User: The target is the type II toxin-antitoxin system HicB family antitoxin from Pseudomonas.

Target sequence: MYQYPLELHQEPTGVWLSCPDIPEMNASGDTLDEALDEALNGMESALLLYVDQRRKIPQASAVAGPGPVVRLPALTV

Starting minibinder: MSERKEKIAKRYQKFFDKMYRRGKKDGEEEKAFEIAKRTLEAAVKNDEELKEILRELFEKEKKSEEDEKIYEEVLKILQ

Model: All structures and binding effects here are predicted, not measured.

User: The first variant swaps binder R to K at position 4 and K to E at 25. In helix 1, these rest against target L48 and T13, respectively. How would you characterise the outcome?

Model: Predicted binding is about unchanged, so the starting design remains the incumbent. Both new side chains only graze those partners, suggesting the original contacts contribute little here.

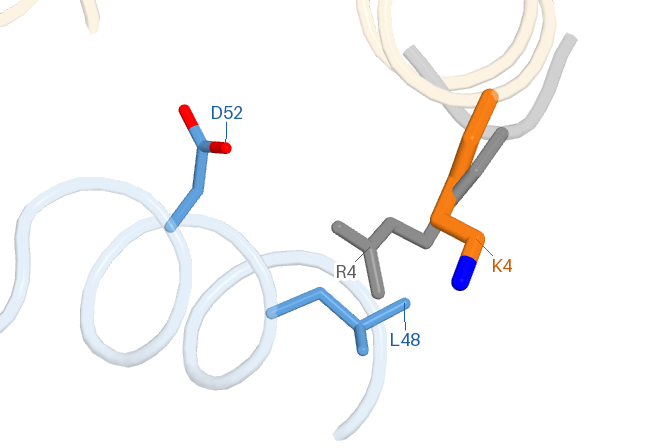
Position 4, R to K, near target L48 and D52, with the old side chain gray, the new orange and target residues blue. Each close-up shows one of several predicted models, with close polar atoms joined by dashes; the text follows the consensus of the predictions, so the two can differ.

User: Take T to S at 39 and A to G at 43, in helix 2. T39 brushes target P23 through N26, and A43 brushes E24 and L49. Is this worth synthesizing for tighter binding?

Model: No, predicted binding is far worse, with no reliable pose. Such light contacts hardly explain that, though glycine may destabilize the helix.

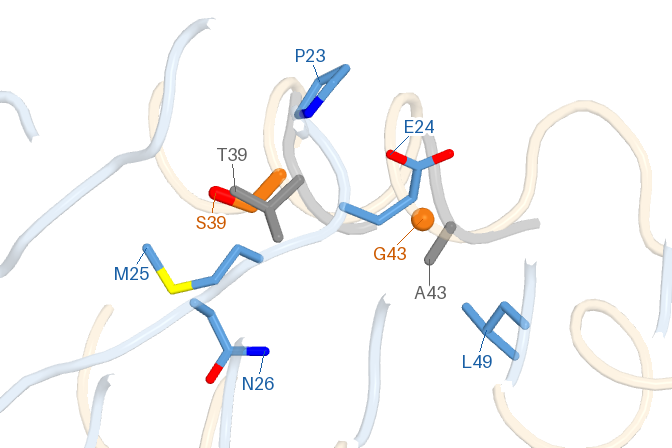
T to S at 39 and A to G at 43, overlaid on the earlier pose beside target P23 through N26 and L49.

User: Suppose we swap Y to D at 12 and A to Q at 43. Y12, in helix 1, hydrogen-bonds to target E24's backbone and packs against E24 and L49, which A43 grazes. What happens?

Model: Binding would likely weaken drastically, and no convincing complex emerges. Aspartate removes a ring and brings negative charge near E24, while glutamine may crowd the site; either could be responsible.

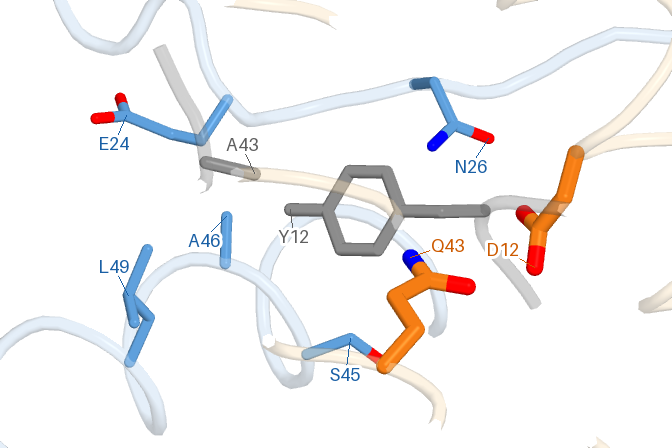
Y to D at 12 and A to Q at 43, near target E24, N26 and L49.

User: What would you anticipate from Y to K at 12 with K to R at 18? Y12 has those same contacts, and K18, also in helix 1, skims target S28.

Model: A steep predicted decline, again without a dependable pose. Even a charge complementary to E24 apparently cannot replace the ring, although the second swap clouds that inference.

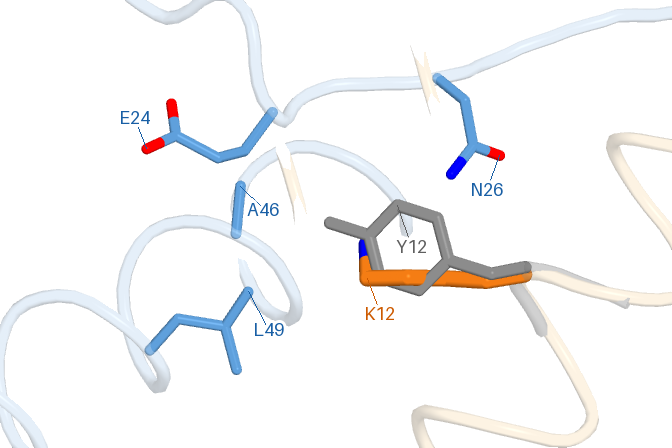
Y to K at 12, overlaid on the earlier pose near target E24 and L49.

User: Imagine R to Y at 11 and E to K at 29. R11, in helix 1, salt-bridges target E38, hydrogen-bonds to the N26 and E38 backbones, and touches N41. Loop residue E29 has no lasting contact. How does affinity compare?

Model: Predicted affinity is higher, and this becomes the incumbent. Y11 gives up E38 but keeps the N26 backbone bond and packs against N41 and G42. Binder F15 gains target A27, and T39 hydrogen-bonds to N26. A ring may sit well over glycine, which has no side chain. K29 makes no steady contact, but its contribution cannot be separated.

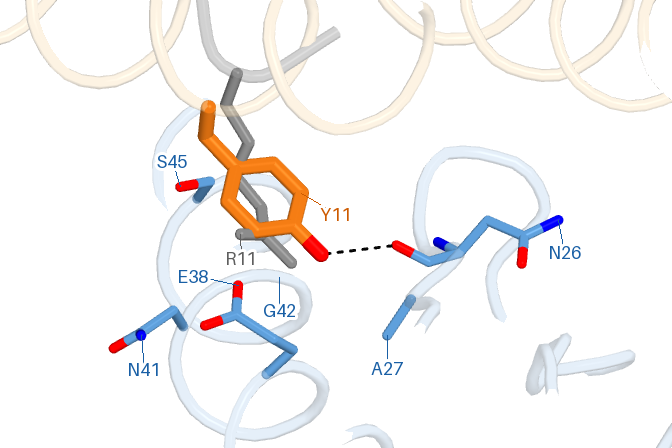
R to Y at 11, beside target N26, E38, N41 and G42.

User: Characterise Y to Q at 12 with D to T at 26. Y12 bonds to target E24's backbone and touches L49. D26, in helix 1, packs against P12 and T13 and hydrogen-bonds to T13, near the like-charged E11.

Model: Predicted binding is severely impaired, with no credible pose. Charged and neutral replacements for Y12 fare alike, suggesting its ring matters, though none is tested alone.

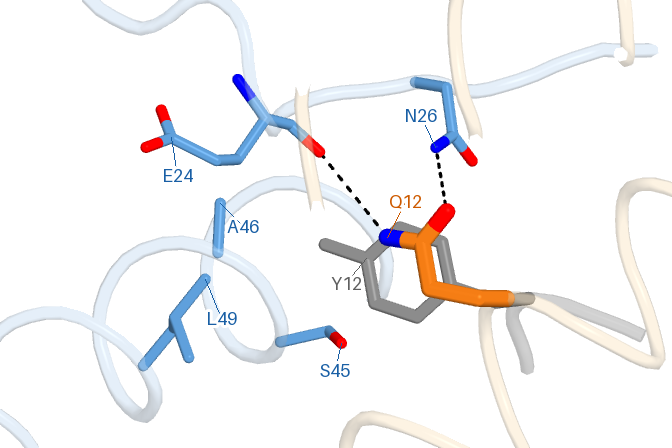
Y to Q at 12, near target E24, N26 and L49.

User: Is K to E at 25 with D to N at 26 worth making? K25 grazes target T13, while D26 hydrogen-bonds to it.

Model: Probably not; predicted binding is similar, and the incumbent stays. E25 loses touch, and binder N26 packs against T13 without hydrogen bonds. Removing repulsion from target E11 may offset those losses.

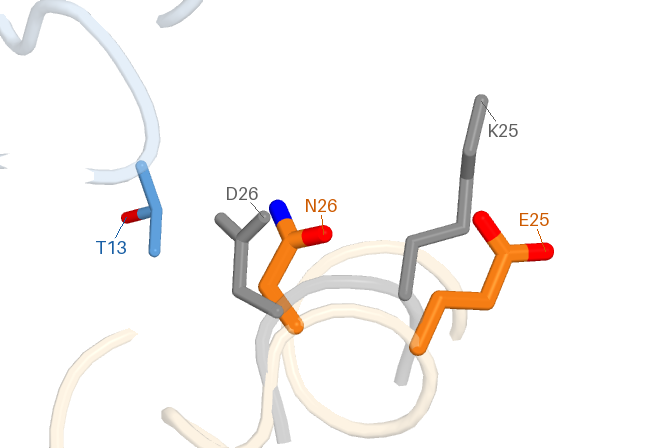
D to N at 26 and K to E at 25 near target T13, with the old binder overlaid on the new pose.

User: Suppose we swap I to V at 8 and Y back to R at 11. I8, in helix 1, contacts target S45 and L49; Y11 contacts N26, N41 and G42. What happens?

Model: Binding would probably weaken. V8 touches S45 and L48 instead of L49. R11 recovers the E38 salt bridge, but the G42, F15–A27 and T39–N26 contacts disappear. That supports tyrosine at 11, although the smaller valine may also cost something.

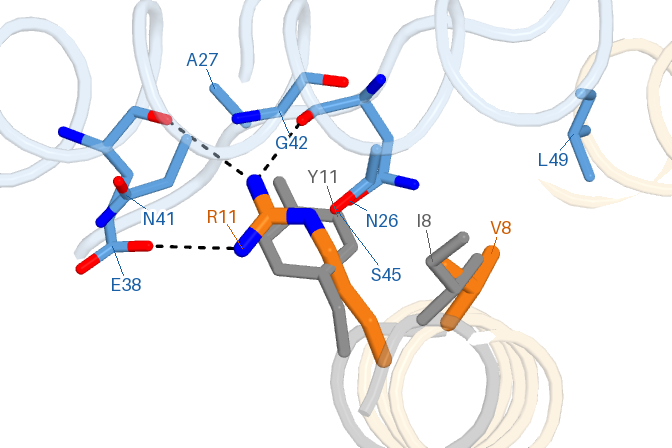
Y to R at 11 and I to V at 8, near target E38, G42, S45 and L49.

User: What do you anticipate from K to R at 18 and K to E at 31? K18 hydrogen-bonds to target S28's backbone, and K31, in helix 2, salt-bridges target E11.

Model: A predicted improvement, making this the incumbent. R18 forms a salt bridge with target E38, plausibly helped by arginine's reach. E31 trades attraction to E11 for like-charge proximity, so R18 is the likelier contributor, though neither is isolated.

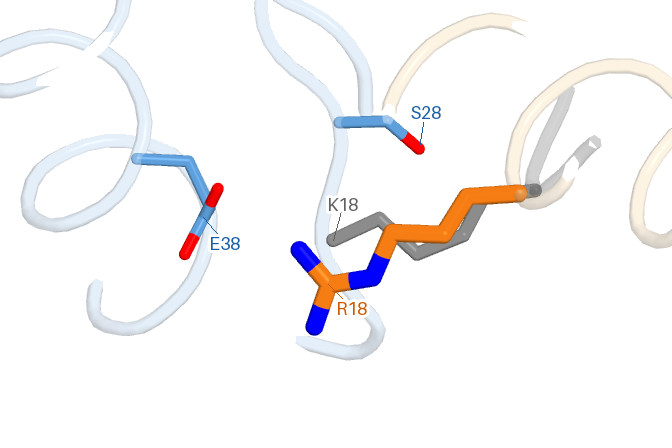
K to R at 18, near target S28 and E38.

User: Imagine K to R at 10 and L to K at 50. K10, in helix 1, has no steady partner; L50, in helix 3, packs against target L49. How does affinity compare?

Model: It is predicted to be much lower, with no trustworthy pose. A charge replacing leucine may spoil a hydrophobic contact or the binder's own core.

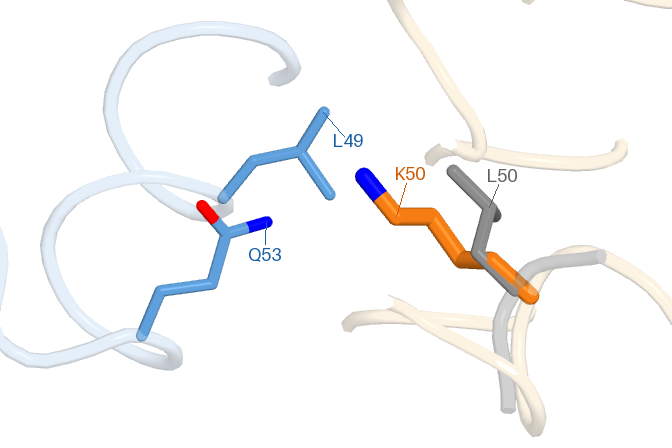
L to K at 50, overlaid on the earlier pose near target L49 and Q53.

User: Characterise R to N at binder position 38 and F to L at 58. They lie in helices 2 and 3, without steady target contacts.

Model: Predicted binding is impaired. Neither replacement engages the target, while binder Y12 loses target L49. The cause is unclear, though altered support between the helices is possible.

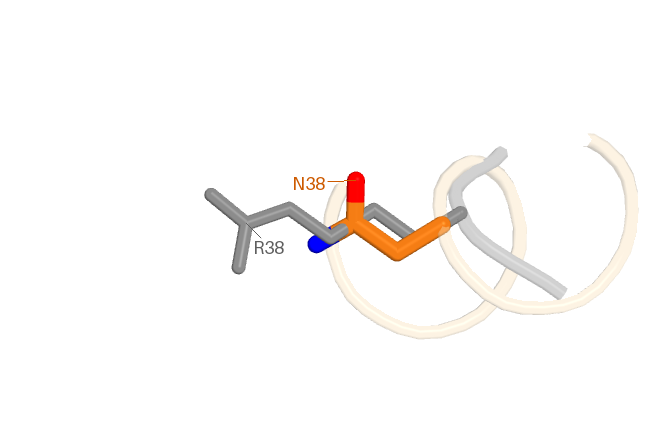
R to N at 38, with no target residue close enough to draw.

User: Is K to R at 14 with L to K at 50 worth synthesizing? K14, in helix 1, salt-bridges target E38, and L50 contacts L49.

Model: No, it probably binds far worse, and no clear pose appears. Position 14 keeps its charge, so suspicion falls on the recurring lysine at 50.

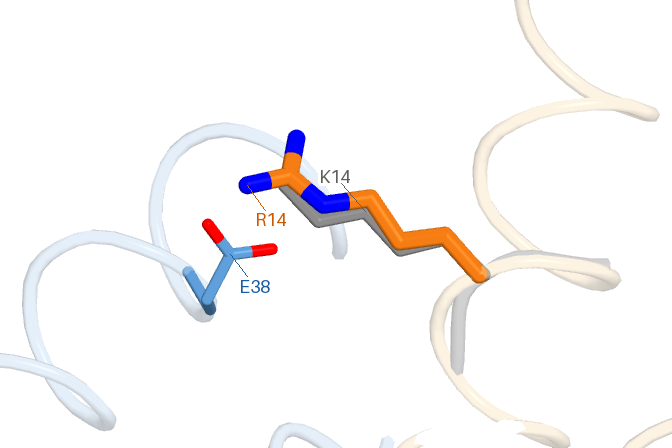
K to R at 14, overlaid on the earlier pose near target E38.

User: Suppose we introduce A to L at 32, in helix 2, and K to R at 62, in a loop. Neither original consistently touches the target. What happens?

Model: Binding would likely weaken. L32 reaches target W16 and R62 finds no partner, while binder K14 loses E38 and F15 loses S28. The added bulk may shift helix 1.

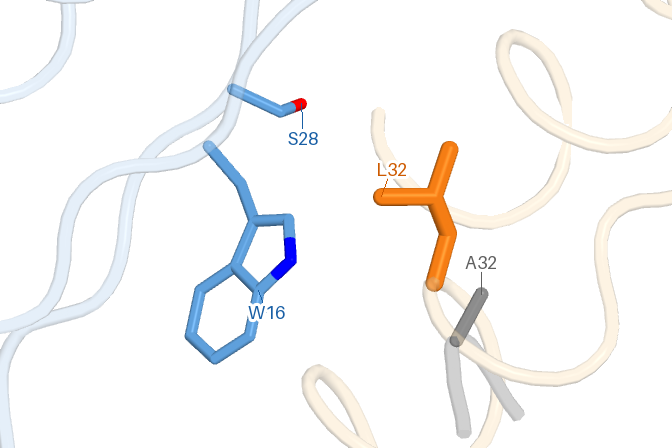
A to L at 32, near target W16 and S28.

User: What would you expect from A to L at 32 with L to K at 50? Of the originals, only L50 has a steady contact, with target L49.

Model: A large predicted decline, with no reliable pose. L32 permits a pose in the previous variant, whereas every pairing with K50 loses it, again implicating that lysine.

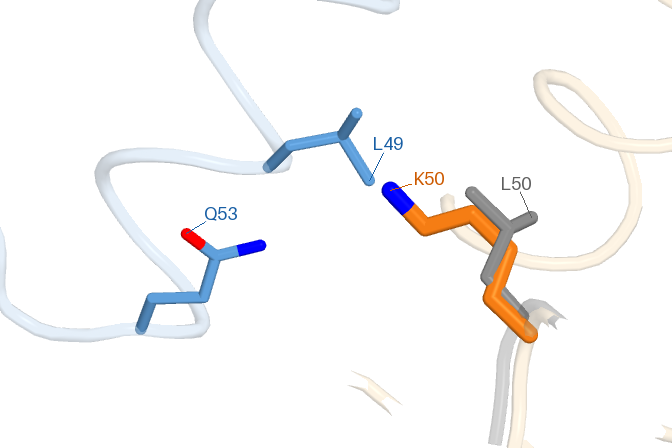
L to K at 50, overlaid on the earlier pose beside target L49 and Q53.

User: Imagine R to L at 4 and L to I at 50. R4 now packs against target L48 and salt-bridges D52; L50 touches L49. How does affinity compare?

Model: Predicted affinity is far lower. L4 and I50 keep the leucine contacts, but the salt bridge goes. That loss, or isoleucine's different branching, could matter; the contacts alone hardly explain so large a drop.

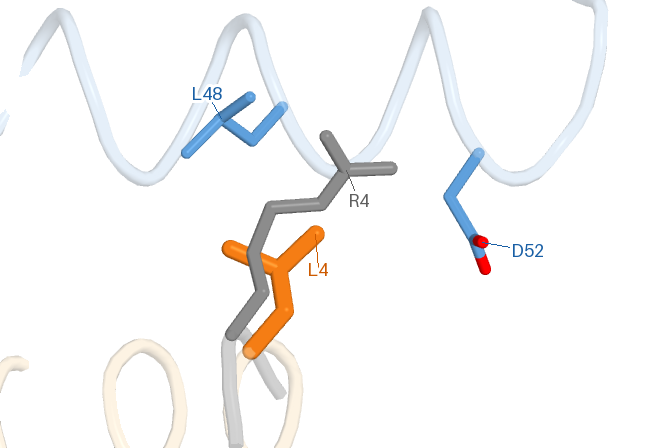
R to L at 4, near target L48 and D52.

User: Characterise K to Q at 14 with F to N at 15. K14 salt-bridges target E38, and neighbouring F15 lies across the N26–S28 strand.

Model: Predicted binding is impaired. Q14 has no steady partner, N15 offers just a hydrogen bond to N26, and binder Y11 loses its N26 bond and N41 packing. A small polar group seemingly cannot make up for the lost ring and charge.

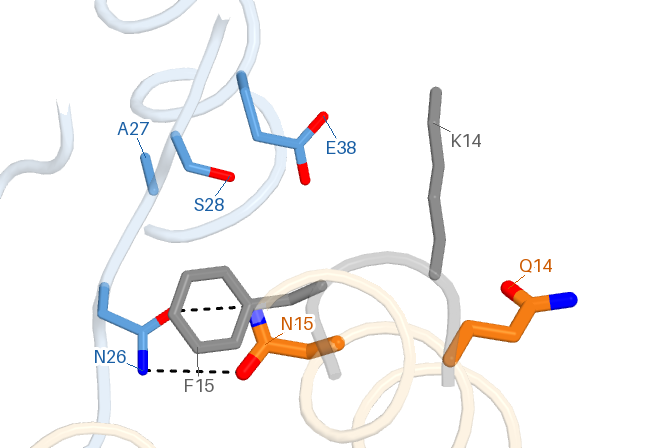
F to N at 15 and K to Q at 14, near target N26, A27, S28 and E38.

User: Is R to N at 18 with K back to E at 29 worth making? R18 salt-bridges target E38, while K29 has no lasting contact.

Model: Probably not; predicted binding looks worse, though that is uncertain. N18 merely brushes S28, and E29 remains unengaged. Losing the salt bridge is a plausible cause.

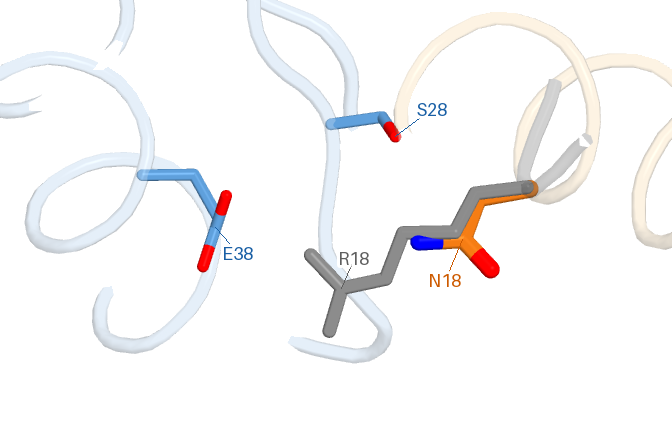
R to N at 18, near target S28 and E38.

User: Which design is best overall, and what does this target want?

Model: The incumbent carries R to Y at 11, K to R at 18, E to K at 29 and K to E at 31. It is predicted to bind far better than the starting design.

Final sequence: MSERKEKIAKYYQKFFDRMYRRGKKDGEKEEAFEIAKRTLEAAVKNDEELKEILRELFEKEKKSEEDEKIYEEVLKILQ

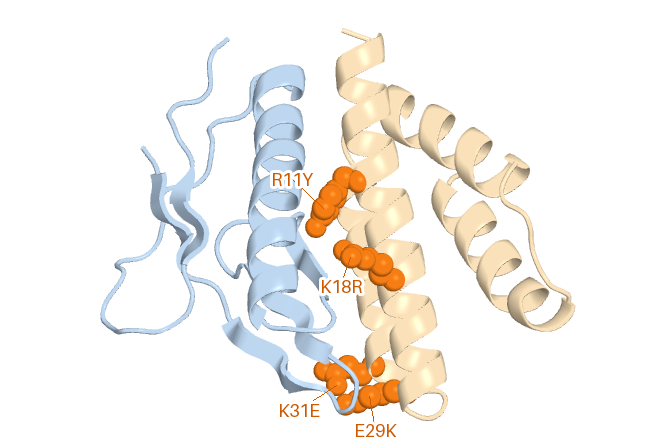
The final complex, target pale blue and binder pale orange, with changed side chains as orange spheres.

The predictions favor an aromatic face on binder helix 1: Y11 over target N41 and G42, Y12 between E24 and L49, and F15 along N26–S28. Around it, they favor positive side chains, with K14 and R18 meeting target E38, R4 and K5 meeting D52, and R22 meeting D30. Binder I8 and L50 cover target L49, while M19 and I35 cover W16, though K5, M19, R22 and I35 are never swapped.

Because the swaps come in pairs, individual preferences remain inferences. Positions 25 and 26 tolerate some change, but the predictions argue against polar replacements for the rings at 12 and 15, lysine at 50, extra bulk at 32, and disturbing the small T39 and A43 pair.